# Substitutions in a nanobody against a Brochothrix KTSC domain

The target was a KTSC domain-containing protein from Brochothrix.

Target sequence: MNMHPVVSETISSIGYNQTKQELHVKLAATTYAYLNVPSYIFQGLMSAASKGEYYNVYIENSFEFRSVVEA

Starting nanobody, numbered sequentially along its chain: QVQLQESGGGLVQAGGSLRLSCAASGGISSILYMAWFRQAPGKAREFAAGIIIKNGRTDYEDSVKGRFTISRDNAKNTMYLQMNSLKPEDTAVYYCAALARVSDSDGYGPKLKYYWGKGTQVTVSS

In silico complex, binder last:
């Protein structure tokens, strides 16, 4: 999955898999993979003036997720 | 709170058509997005098609685009999936899903929540 750097105090990069509707959000050293995230939620995050605020309101506690463990 | 009931699954020959229905009840004014997911034997559940309730904009997984059409009847609170040109690879359990806004008294719970139907089997024979 391609991760794209973003300008945010809390989020360093964002990736989205359209086929799986899986949203990856990198916070500090940890990437969270959010499941079943509709495309329009991803598009809202990418266009948000404050990506951190959008994430906190619409994503962080709304979708099931897993941590992506880096070796 | 939101309850979803799928119907319309069955056995069909390759090249054939089926129409799935998903009737929604309970908390329906809070639904923002509805979708069909499918799970083939031995595979993870995958997105197939979705629709935004407010504006009717649709989205499709690439392998079904042009063959499947998602639609909705607001008066009946029912979502449909018209499946044409069916292939054996479309064989799966099809799940209706709804993403709804929820209230949480402590303010830390989910702002949105998925509700899922029990699924309906679609089998496409060659």
């Amino acid at each position: 999955m391609n991760m794209h750097p973003v300008v945010s105090e809390t989020i360093s990069s964002i990736g989205y898999n359209q086929t799986k509707q899986e949203l990856h959000v990198k916070l500090a050293a940890t990437t969270y993979a959010y499941l079943n995230v509709p495309s329009y939620i991803f598009q809202g995050l990418m266009s948000a003036a404050s990506k951190g605020e959008y994430y906190n309101v619409y994503i962080e506690n709304s979708f099931e997720f897993r941590s992506v463990v880096e070796a | 709170q939101v309850q979803l009931q799928e119907s319309g699954g069955g056995l069909v020959q390759a090249g054939g058509s089926l129409r799935l229905s998903c009737a929604a009840s309970g908390g329906i004014s809070s639904i923002l997005y509805m979708a069909w997911f499918r799970q083939a034997p031995g595979k993870a559940r995958e997105f197939a098609a979705g629709i935004i309730i407010k504006n009717g904009r649709t989205d499709y997984e690439d392998s079904v685009k042009g063959r499947f059409t998602i639609s909705r009847d607001n008066a009946k609170n029912t979502m449909y999936l018209q499946m044409n040109s069916l292939k054996p690879e479309d064989t799966a359990v099809y799940y209706c899903a709804a993403l709804a806004r929820v209230s949480d008294s402590d303010g830390y719970g989910p702002k949105l929540k998925y509700y899922w139907g029990k699924g309906t089997q679609v089998t496409v024979s060659s």

Every structure and binding outcome described here was computed, and none was measured in an experiment.

## Step 1: L99M

With L99M, the binder's affinity was predicted to fall sharply. Leu99, in CDR3, had rested against the target's Pro38 and Phe63. Methionine kept those contacts and reached the target's Tyr40, but the backbone of binder Lys111 lost its hydrogen bond to target Ser62. The longer, more flexible side chain may have fitted less well than branched leucine. The starting design remained the best design so far.

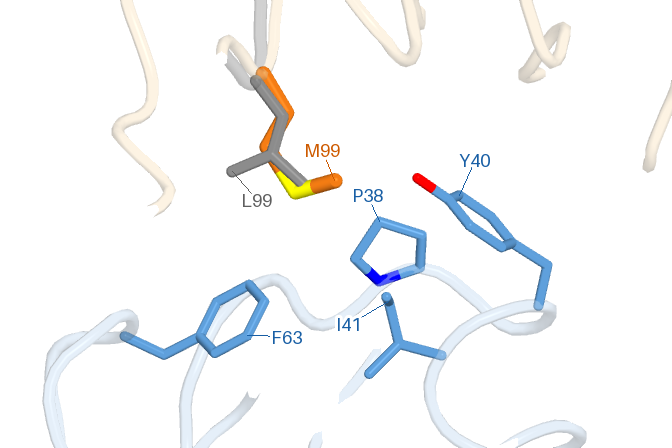
L99M near the target's Pro38, Tyr40, Ile41 and Phe63, with the old side chain gray, the new one orange and target residues blue. These views use one predicted model apiece and draw its polar contacts as dashes; the discussion ignores those that don't recur across predictions.

## Step 2: K111D

When K111D was made, modelled binding was compromised. Lys111, in CDR3, had lain against the target's Val57 and bonded through its backbone to Ser62. Aspartate only grazed the target's Asn61 and Ser62, although binder Pro110 gained contact with target Val57 and Tyr58. A short, acidic side chain seemed a poor replacement for a long, basic one, and lysine stayed.

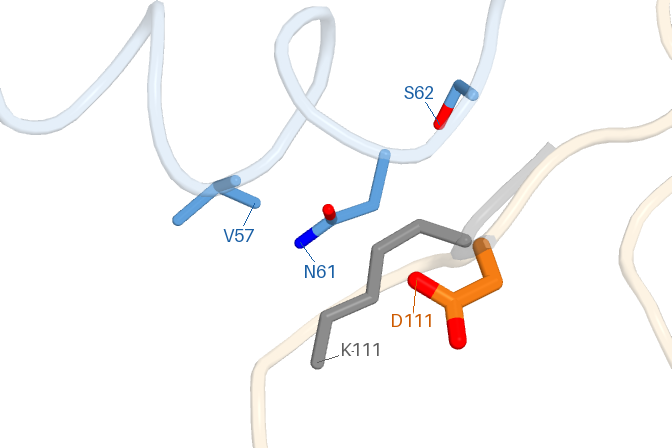
K111D beside the target's Val57, Asn61 and Ser62.

## Step 3: L112R

The computed result of L112R was a large loss of binding. Leu112, in CDR3, had nestled against the target's Ser62 and Phe63, with a backbone hydrogen bond to Ser62. The arginine variant could not be placed reliably on the target, so its contacts were unknown. A long, charged group plausibly suited this partly nonpolar spot badly. Leucine was retained.

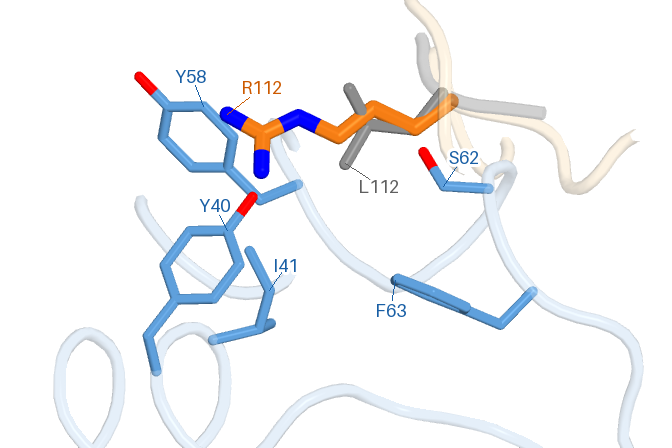
L112R, laid onto the earlier design's pose, near the target's Tyr58, Ser62 and Phe63.

## Step 4: Y33I

Once the binder carried Y33I, its predicted affinity dropped steeply. Tyr33, in CDR1, had hydrogen-bonded to the target's Gln21 while lying against Pro38 and Tyr40. No trustworthy binding arrangement emerged for the variant. Isoleucine has neither a broad ring nor a hydroxyl, so it probably could not fill either role. The substitution was dropped.

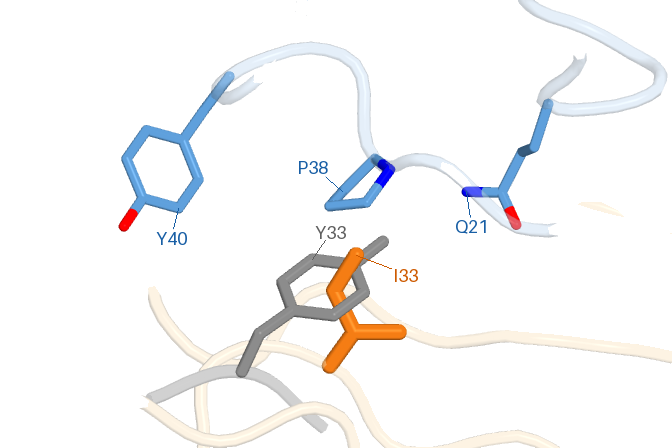
Y33I with the target's Gln21, Pro38 and Tyr40.

## Step 5: I52E and K111R

When I52E and K111R were made together, predicted binding improved. In CDR2, Glu52 leaned on the target's Tyr40 as isoleucine had. Arg111 preserved lysine's charge but only brushed the target's Val57, Asn61 and Ser62, without the earlier backbone bond. Elsewhere, binder Asp62 gained a hydrogen bond to target Thr19, and binder Asp59 lost its bond to target Gln18.

These contacts did not explain the gain, and neither substitution could be credited alone. Both were carried forward in the best design so far.

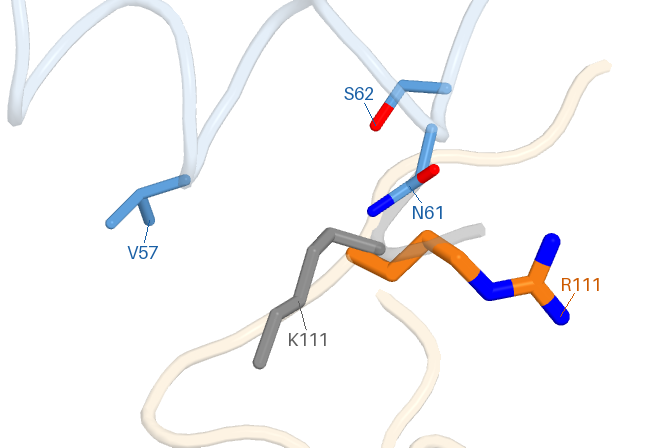
K111R beside the target's Val57, Asn61 and Ser62.

## Step 6: D59E

Taking on D59E brought an improvement in computed binding. Asp59, in CDR2, had been just within reach of the target's Gln18, Gln21 and Ser39. Glutamate formed hydrogen bonds to Gln21 and the backbone of Ser39, although binder Asp62 lost its bond to target Thr19. The extra methylene group probably carried the same carboxylate close enough to these donors. D59E joined the best design so far.

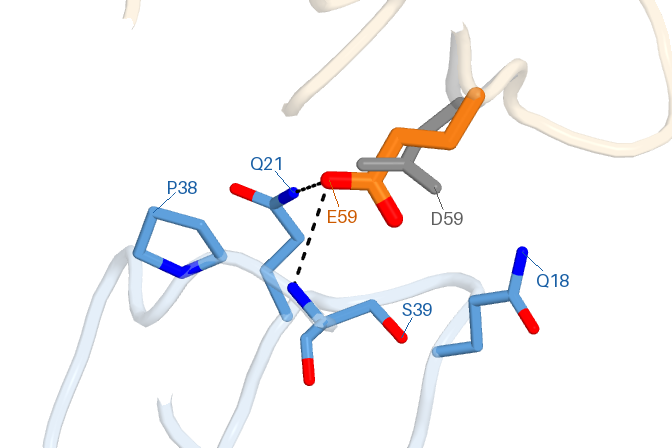
D59E among the target's Gln18, Gln21, Pro38 and Ser39.

## Step 7: Y114L

With Y114L, affinity was expected to be much lower. Tyr114, in CDR3, had hydrogen-bonded to the backbone of the target's Asn36 and pressed against Asn36 and Phe63. Leucine kept only the packing with Asn36. Binder framework residues Glu46 and Phe47 gained contacts with target Thr19, but these apparently could not make up for the missing ring and hydroxyl. Tyrosine stayed.

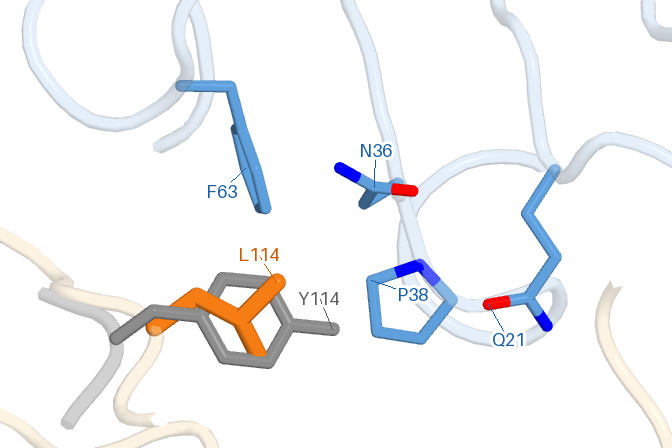
Y114L near the target's Gln21, Asn36, Pro38 and Phe63.

## Step 8: E52A

When E52A was made, predicted binding weakened. Glu52 had rested on the target's Tyr40, which alanine's methyl group scarcely reached. This suggested that the position needed enough side chain to meet the ring, though it did not show whether glutamate was better than the original isoleucine. Glu52 was kept.

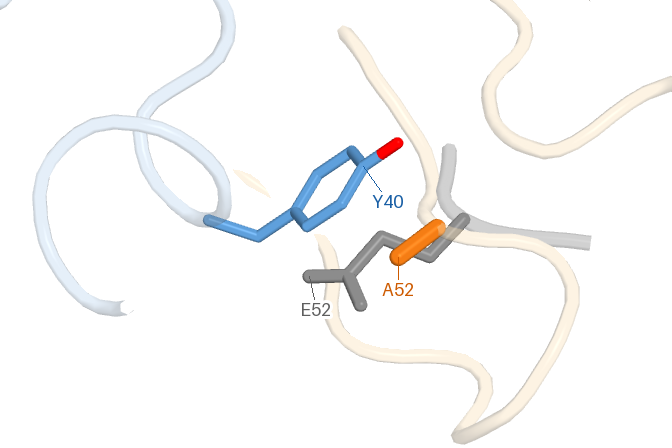
E52A next to the target's Tyr40.

## Step 9: Y114F

The modelled result of Y114F was a marked loss of binding. Phenylalanine preserved the packing against the target's Asn36 and Phe63 and added contact with Pro38, but it could not hydrogen-bond to the Asn36 backbone. Since the two side chains differ only by a hydroxyl, this was good evidence that the bond mattered and a ring alone was insufficient. The substitution was discarded.

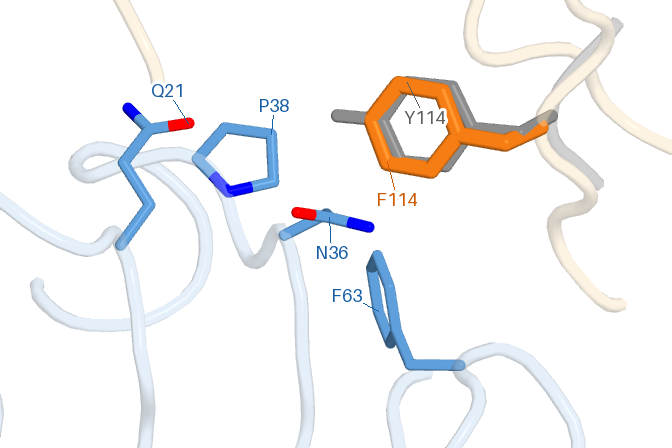
Y114F with the target's Gln21, Asn36, Pro38 and Phe63.

## Step 10: L112W

Once the binder carried L112W, its computed affinity fell a long way. Tryptophan still touched the target's Ser62 and Phe63, and it added packing against Tyr58 and a hydrogen bond to that residue's backbone. However, leucine's backbone bond to Ser62 was gone. The bulky ring may have pushed the loop out of position. Like arginine, it was perhaps too large for the site, and Leu112 remained.

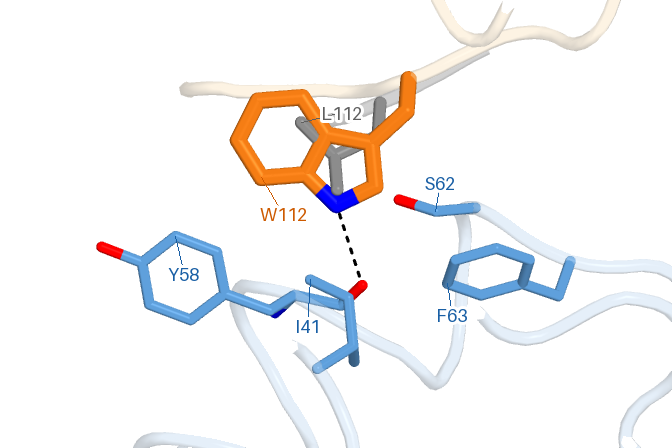
L112W among the target's Ile41, Tyr58, Ser62 and Phe63.

## Step 11: Y114D

When Y114D was made, predicted binding was severely compromised. The variant's position on the target was too uncertain for its contacts to be read. Aspartate is short and normally cannot donate a hydrogen bond, so it was unlikely to replace tyrosine's link to the target's Asn36 backbone or its contact with Phe63. It was not carried forward.

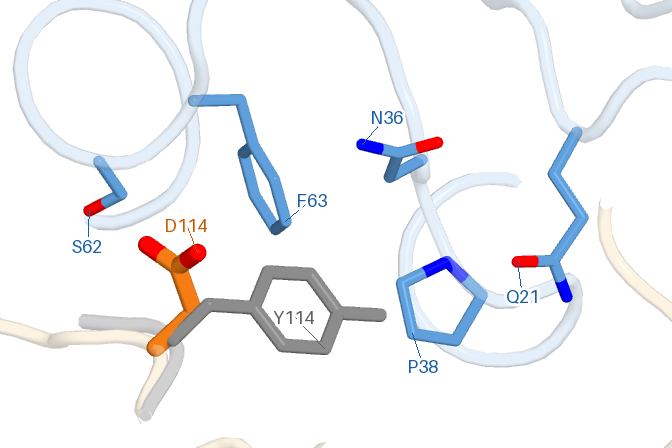
Y114D, laid onto the earlier design's pose, near the target's Asn36, Pro38 and Phe63.

## Step 12: L99S

Taking on L99S led to a heavy loss of computed binding, and no dependable model of the complex was obtained. Leucine had covered the target's Pro38 and Phe63. Small, polar serine would presumably have left a gap against those nonpolar rings. The best design so far was unchanged.

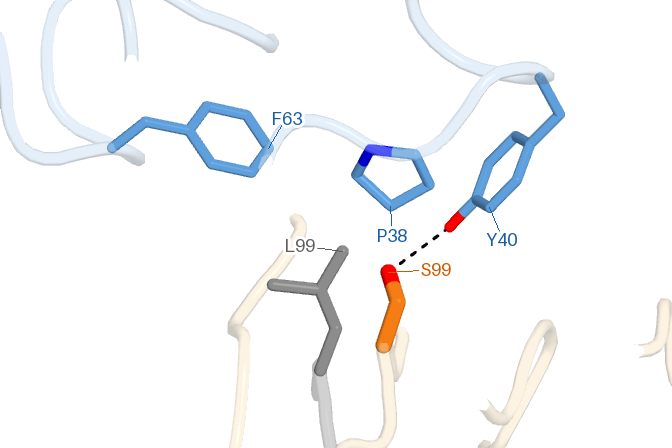
L99S near the target's Pro38, Tyr40 and Phe63.

## Step 13: L99M

With L99M, now in a binder containing Glu52, Glu59 and Arg111, affinity was predicted to fall, though less than in step 1. Methionine touched the target's Tyr40 and Ile41 as well as leucine's partners, Pro38 and Phe63. The wider contact did not explain the decline, and shape may again have mattered more than reach. Leucine stayed.

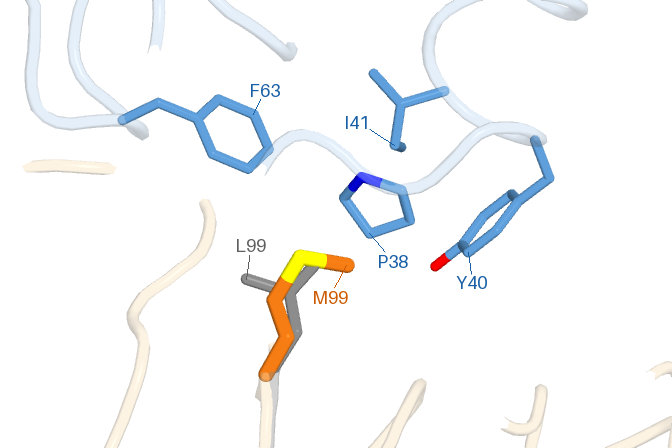
L99M among the target's Pro38, Tyr40, Ile41 and Phe63.

## Step 14: L32E

When L32E was made, modelled binding improved. Leu32, in CDR1, had only skimmed the target's Tyr40, whereas glutamate hydrogen-bonded to it. A carboxylate is a good acceptor for a tyrosine hydroxyl, which probably put a little-used position to work.

Elsewhere, binder Glu59 gained a further bond to target Ser39, binder Asp62 regained its bond to target Thr19, and binder Arg111 settled against target Tyr58. Binder Leu112 lost its packing against target Ser62. L32E became part of the best design so far.

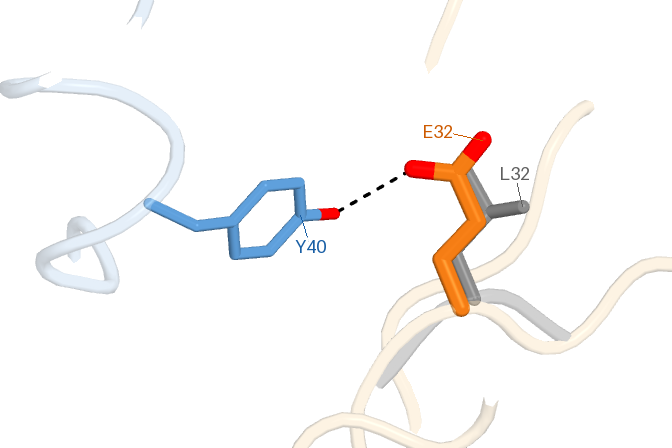
L32E beside the target's Tyr40.

## Step 15: Y33W and Y114F

The predicted result of Y33W with Y114F was a large loss of binding. Trp33 still lay against the target's Pro38 and Tyr40 but lacked the hydrogen bond to Gln21. Phe114 still met the target's Asn36 and Phe63 but lacked the bond to the Asn36 backbone. Binder Pro110 and Arg111 also lost contact with target Asn61 and Tyr58, respectively.

Y114F had already been very costly alone, so the effect of Y33W remained uncertain. Neither was kept.

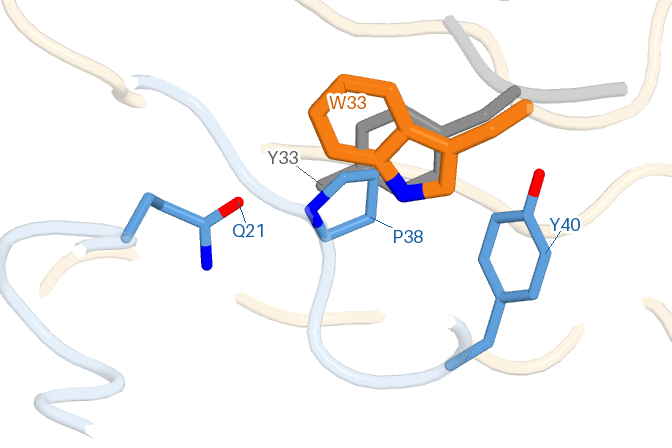
Y33W with the target's Gln21, Pro38 and Tyr40.

## Step 16: E59D and L99Y

Once the binder carried E59D and L99Y, its predicted affinity fell sharply. Asp59 kept a hydrogen bond to the target's Ser39 but lost those to Gln21 and the Ser39 backbone. Tyr99 spread beyond the target's Pro38 and Phe63 to Tyr40 and Ile41. Meanwhile, binder Arg111 lost its packing against target Val57 and Tyr58 and its backbone bond to Ser62.

The shorter acid undid step 6, and the larger ring may have displaced CDR3, but their effects could not be separated. Both were discarded.

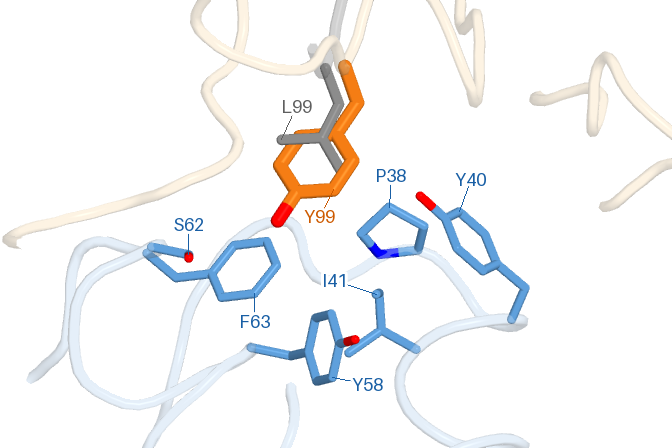
L99Y among the target's Pro38, Tyr40, Ile41, Tyr58, Ser62 and Phe63.

## The final design

The best design overall came from step 14 and carried L32E, I52E, D59E and K111R. It was predicted to bind far better than the starting nanobody, and its interface was modelled with confidence.

Final sequence: QVQLQESGGGLVQAGGSLRLSCAASGGISSIEYMAWFRQAPGKAREFAAGIEIKNGRTEYEDSVKGRFTISRDNAKNTMYLQMNSLKPEDTAVYYCAALARVSDSDGYGPRLKYYWGKGTQVTVSS

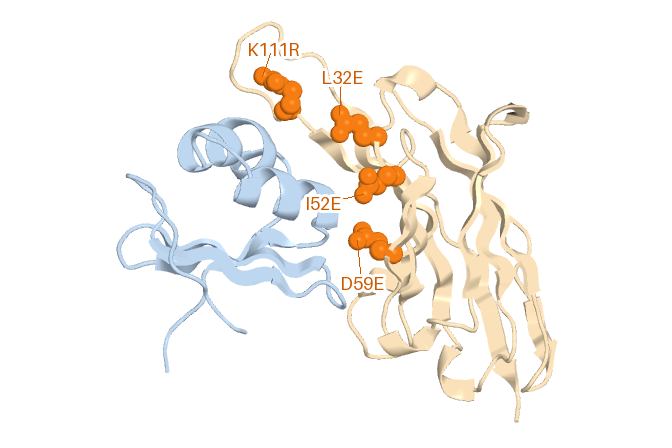
The final complex, with the target pale blue, the binder pale orange and the side chains that differ from the start shown as orange spheres.

## What this target wants from a binder

Around the target's Pro38 and Phe63, the predictions favored a close, nonpolar fit from binder Leu99, over either a smaller polar side chain or a longer one. They also favored leucine over arginine or tryptophan at binder position 112, whose backbone bonded to target Ser62. Binder Tyr114 needed its hydroxyl for the target's Asn36 backbone, with its ring against Phe63. Binder Tyr33 similarly combined a bond to target Gln21 with packing against Pro38 and Tyr40, although its hydroxyl was never tested alone.

The clearest predicted gains came from glutamates that reached polar partners: binder Glu59 to target Gln21 and Ser39, and binder Glu32 to target Tyr40. Binder position 52 favored a side chain long enough to lie against Tyr40. At binder position 111, near target Val57 and Tyr58, the leading designs had a long, basic residue, though arginine's advantage over lysine was not isolated.

The predictions argued against replacing binder Tyr33 or Tyr114, shortening binder positions 52, 59 or 111, or adding bulk at 99 or 112. Touching more of the target was not enough, especially when an existing hydrogen bond was lost.